The binder covers a largely nonpolar surface on a deoxyribosyltransferase from an unclassified Caudoviricetes virus, where a helix and nearby loops present aliphatic side chains, prolines and aromatic rings, with charges at the rim.

Target sequence: MTKYEVHSPDPQPYHEKHKPGKRVYIAGRITGVPLFKLSFSIAAFTLVFRGYEPVNHASIDFGPDETEKATWEDYMRACLPMLATCDYIYLLPGWEDSRGARLEKQIADALGIKEVPTPSK

Starting binder, a 70-residue minibinder: SIIIKIGIKIAQAILRALQALLKKLKKEYKKKKEDGDEEKAEEIKEFIRDVKTVIELAEDLLEDFEEKNQ

The binder's second helix runs from the target's V33–L35 loop, past I42 and P93, to F45 and F49. All structures and binding effects here are computed, and only experiments could confirm them. Mutations are always in the binder, and each variant is compared with the parent sequence, the best design so far.

## Position 54

What does V54I do? Computed binding goes down sharply. Isoleucine meets the target's L35 and L38 just as valine does, while the binder's F47 loses touch with target P34. The extra carbon may be too much for a snug site, nudging the helix away from the loop.

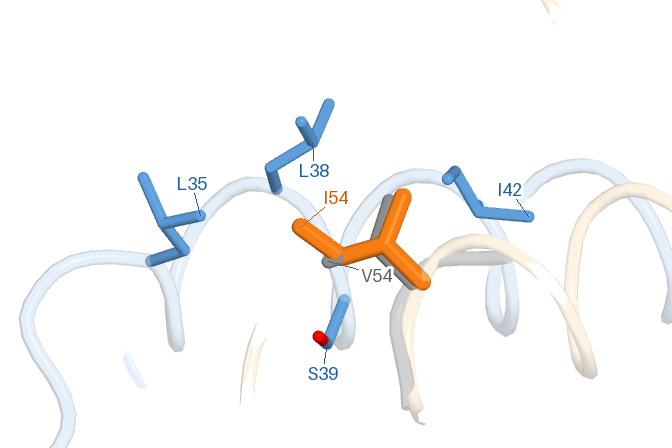
V54I beside target L35, L38, S39 and I42, with the old side chain gray, the new one orange and target residues blue. Here and below, any dashes link polar atoms that lie close in one sampled model; the description keeps to bonds found in a majority of the models.

## Positions 11 and 68

How does A11V/K68A fare? It ranks better and becomes the parent sequence. Position 11, in the first helix, has no steady target contact either way, and alanine at 68 rests against target F49 as lysine did. The contacts explain little, and neither mutation can take sole credit.

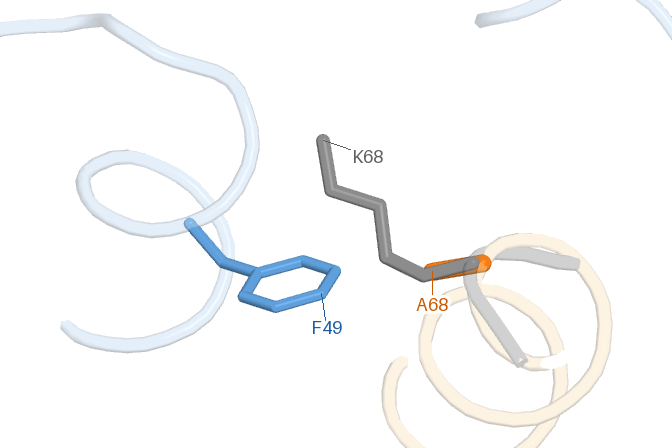
K68A beside target F49.

## Position 57

What follows from L57V? Predicted binding is weaker. Leucine reaches the target's S39, I42, L92 and P93, whereas valine meets only I42 and A43. The shorter side chain seems unable to span the space between the target's helix and loop.

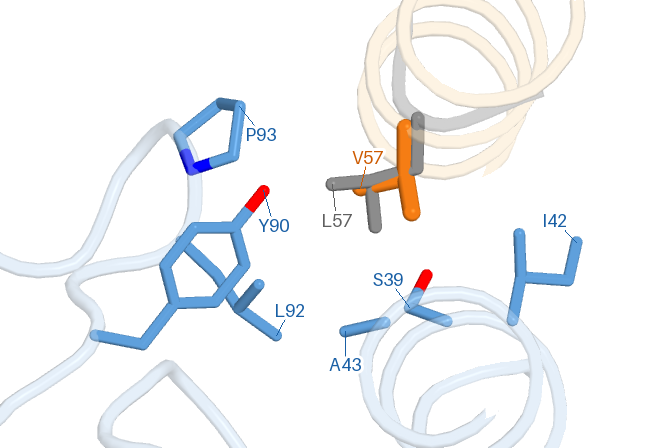
L57V with target S39, I42, A43, L92 and P93.

## Position 61

What is the effect of L61K? The variant is a far poorer predicted binder. Leucine lies against the target's I42, F45 and T46, but with lysine the binder cannot be placed reliably. Burying a charge on this mostly nonpolar patch is probably costly.

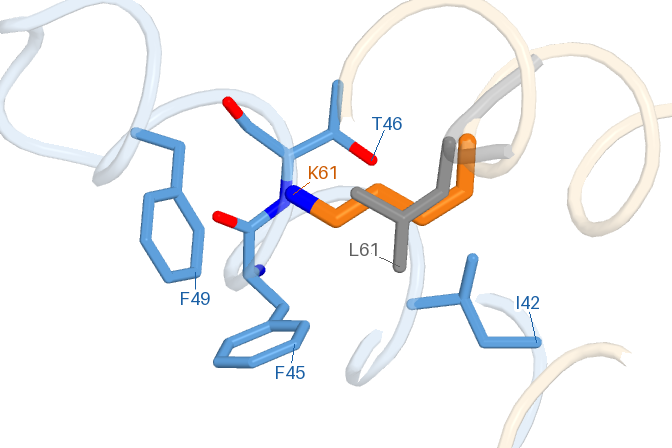
L61K with target I42, F45, T46 and F49.

## Position 54 again

How does V54N compare? It is predicted to be neutral, and the parent sequence stays. Asparagine gives up target L35, keeps L38 and hydrogen-bonds to S39, including its backbone, while binder D50 gains contact with target P34. The new bonds may offset the lost nonpolar contact, so a compact polar residue appears to fit here.

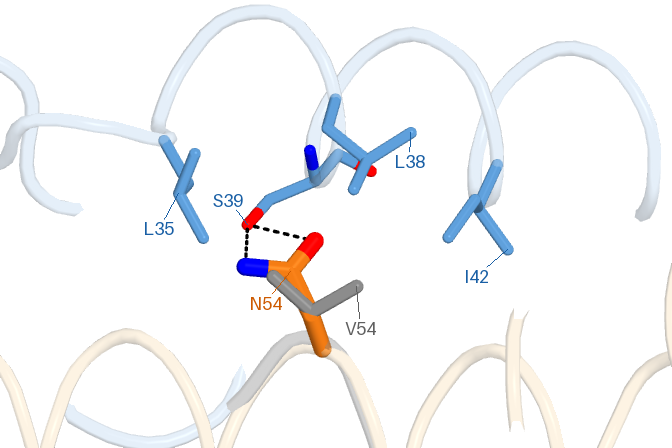
V54N with target L35, L38, S39 and I42.

## Positions 50 and 61

What happens with D50H/L61F? It ranks far worse. Histidine trades aspartate's hydrogen bond to the target's L35 backbone for one to G32, and phenylalanine reaches target F49 but leaves I42. The binder's first helix gains contact with target L38, while binder L57, D64 and F65 each lose a partner. The larger rings may shift the whole binder, though their effects cannot be separated.

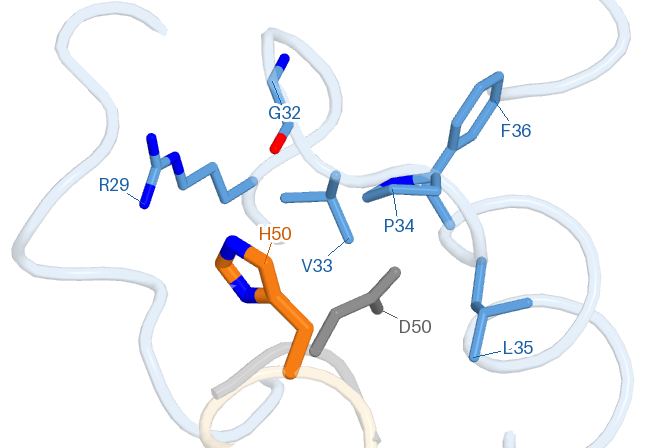
D50H with target R29 and G32 through F36.

## Positions 57 and 61

What does L57E/L61E bring? Predicted binding is much weaker, and no dependable binding arrangement emerges. Both leucines cover nonpolar surface around target I42, where carboxylates would probably shed water with little in return.

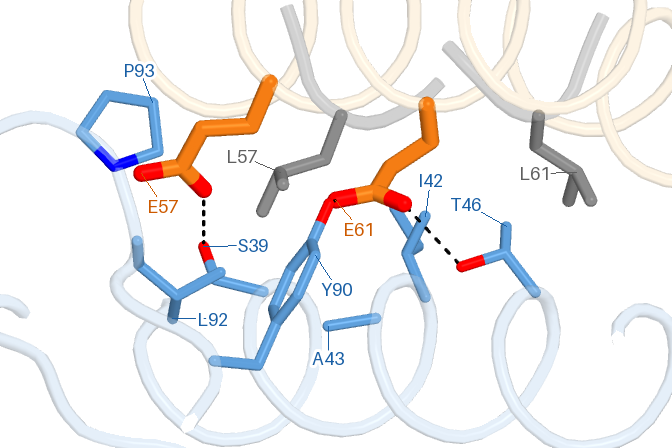
L57E/L61E with target S39, I42, T46, L92 and P93.

## Positions 57 and 58

Where does L57I/A58L leave the design? Computed binding falls steeply. Isoleucine keeps leucine's partners, target S39, I42, L92 and P93, and the new leucine at 58 presses on I42, which alanine only grazes. The contacts do not explain the drop, although crowding at 58 or altered branching at 57 could.

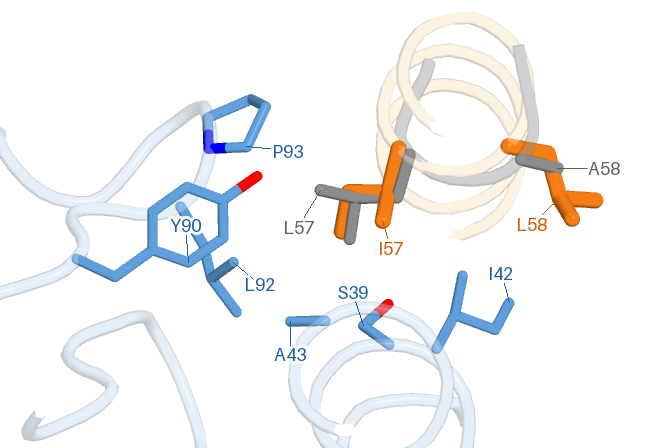
L57I/A58L with target S39, I42, L92 and P93.

## Positions 47 and 57

What comes of F47L/L57V? The pair is predicted to be strongly deleterious. Phenylalanine at 47 covers target P34 and L35, while leucine only brushes P34. Valine at 57 meets target I42, A43 and P93 but misses S39 and L92. Since L57V alone costs less, reduced coverage of the loop probably adds to the loss.

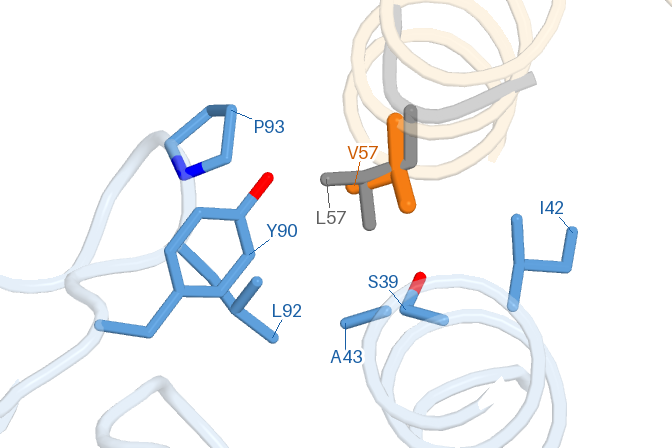
L57V with target S39, I42, A43, L92 and P93.

## Position 50

What does D50S change? Computed binding goes up, and the mutation joins the parent sequence. Serine keeps the hydrogen bond to the target's L35 backbone and sits against P34 and L35, where aspartate meets V33 and L35. A small, uncharged side chain plausibly makes this bond at a lower cost in lost water.

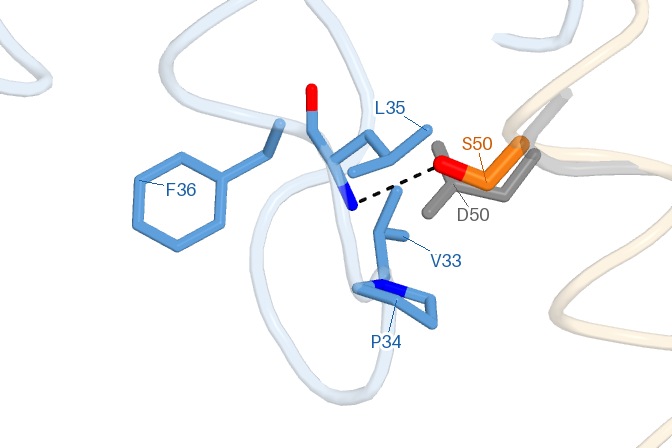
D50S with target V33, P34, L35 and F36.

## Positions 54 and 61

How does V54P/L61N perform? It ranks far worse, with no trustworthy placement of the binder. In the parent sequence, valine meets target L35 and L38, and leucine meets F45 and T46. Proline may disrupt the binding helix, and asparagine may suit the nonpolar patch poorly.

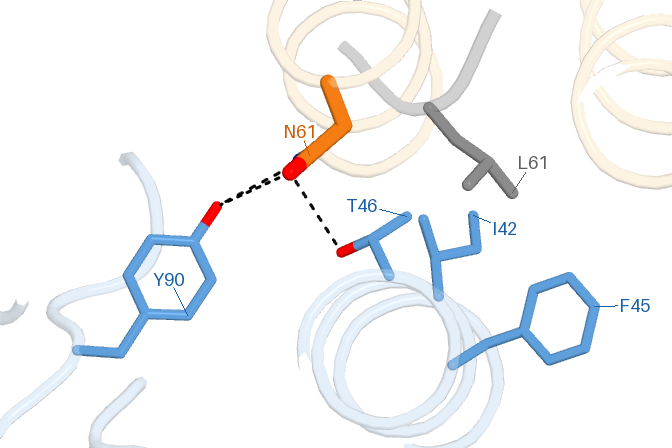
L61N with target I42, F45, T46 and Y90.

## Position 63

Does E63D matter? Predicted binding is about the same, so the parent sequence is kept. Glutamate only skims target K121, and the shorter aspartate has no steady partner. This edge contact seems to contribute little.

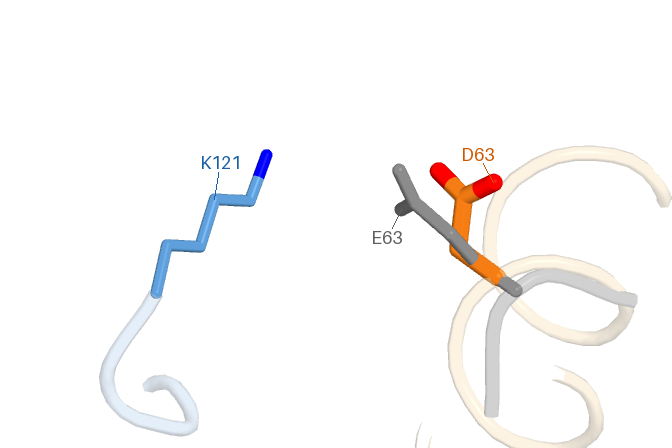
E63D near target K121.

## Positions 50 and 68

What results from S50Q/A68F? The variant is a much poorer predicted binder. Glutamine moves to target V33 and bonds to the G32 backbone instead of L35, as histidine did. Phenylalanine meets target F49 as alanine does. Binder R49 also loses its packing against target R29, and binder F65 leaves target F45. A long residue at 50 may displace the helix, but the ring at 68 could share the blame.

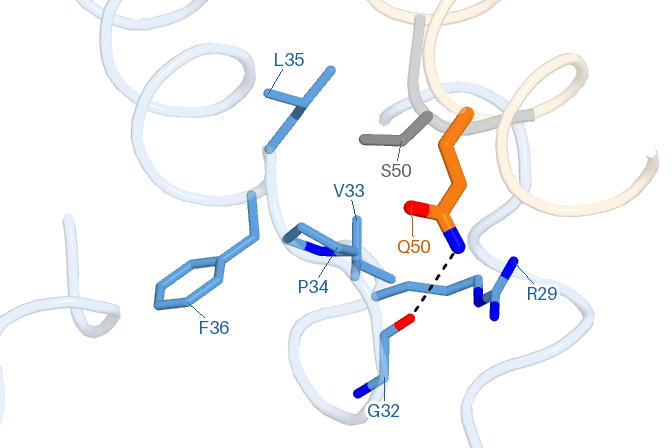
S50Q with target R29 and G32 through F36.

## Positions 47 and 56

What does F47M/E56I do? It is predicted to be beneficial, and both mutations are carried forward. Methionine preserves the contact with target P34 and L35, while isoleucine adds target P119 to glutamate's contact with P93. Binder D60 also gains contact with P119 and a salt bridge to target R50. A nonpolar side chain may suit the prolines better, though neither mutation is tested alone.

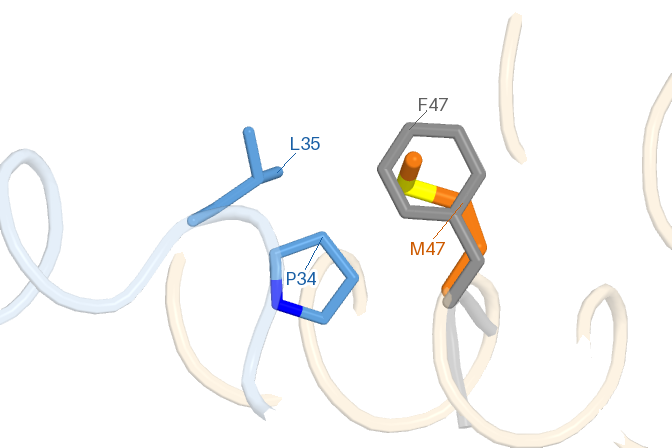
F47M with target P34 and L35.

## Position 61 again

What is the outcome of L61S? Computed binding goes down. Serine hydrogen-bonds to target T46 but gives up leucine's contact with F45. The binder's first helix picks up target F45 and L38, while binder I56 loses P119, L57 loses I42 and D60 loses its salt bridge. The binder seems to tilt toward the vacated space at the expense of other contacts.

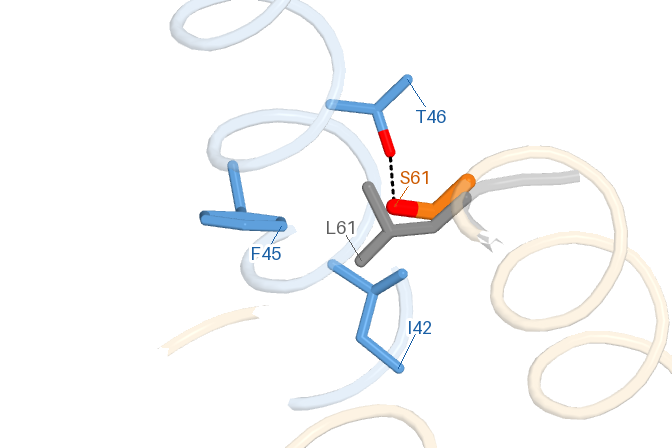
L61S with target I42, F45 and T46.

## Positions 57 and 65

How does L57M/F65Y compare? It ranks worse. Methionine keeps most of leucine's partners but exchanges target P119 for A43, and tyrosine meets target F45 and F49 as phenylalanine does. Binder I56 comes away from both target prolines, P93 and P119, which may account for the loss. Either mutation could be responsible.

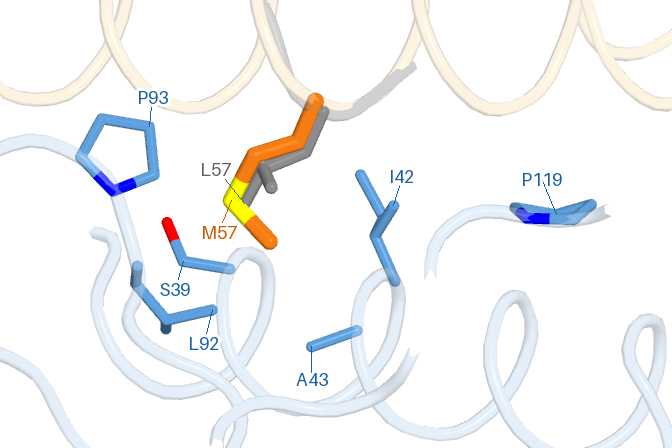
L57M with target S39, I42, A43, L92, P93 and P119.

## Position 60

What difference does D60T make? It is predicted to be neutral, and the parent sequence stands. Aspartate's salt bridge to target R50 and contact with P119 give way to glancing contacts with target T46, R50 and Y90. Binder I56 also loses P119. These rim interactions appear dispensable in this variant.

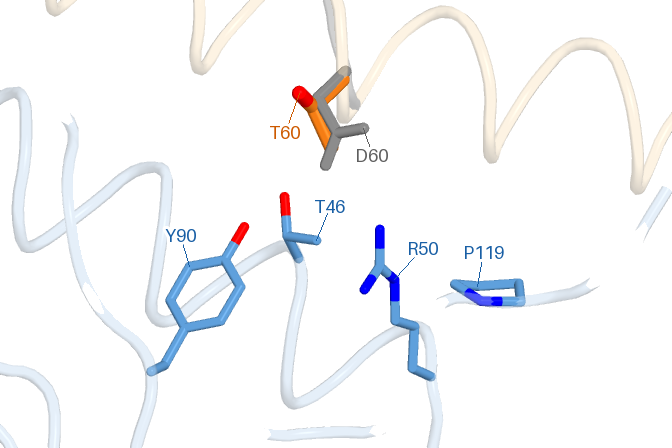
D60T with target T46, R50, Y90 and P119.

## The resulting design

The best design carries A11V/F47M/D50S/E56I/K68A. It ranks far better than the starting binder, and its interface is predicted with confidence.

Final sequence: SIIIKIGIKIVQAILRALQALLKKLKKEYKKKKEDGDEEKAEEIKEMIRSVKTVIILAEDLLEDFEEANQ

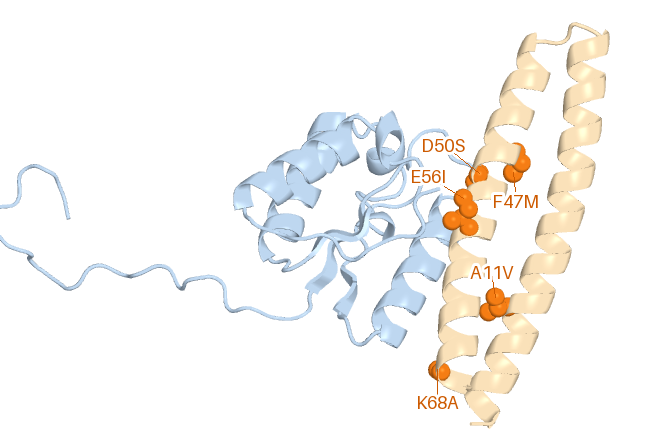
The final complex, with the target pale blue, the binder pale orange and side chains that differ from the start as orange spheres.

## What the target wants

The predictions favor a helix with a closely fitted nonpolar face. Leucine is preferred at binder position 57, between target I42 and the L92–P93 loop, and at 61, against target F45 and T46. Every variant that replaces either ranks worse. Binder F65 and A68 extend this face over target F49.

At the target's P34–L35 loop, the predictions favor serine at binder position 50, bonded to the L35 backbone, and methionine or phenylalanine at 47. Position 54 takes a compact valine or asparagine. Isoleucine at 56, introduced together with M47, covers target P93 and P119.

At the rim, binder E46, R49 and D64 form salt bridges with target R29, D97 and R50, respectively, though their worth is untested. Positions 60 and 63 tolerate the changes tried.

The predictions argue against charged or polar residues at 61, valine at 57 and isoleucine at 54. On the less certain evidence of paired mutations, they also disfavor charge at 57, proline at 54, leucine at 47 and added bulk at 50 or 58.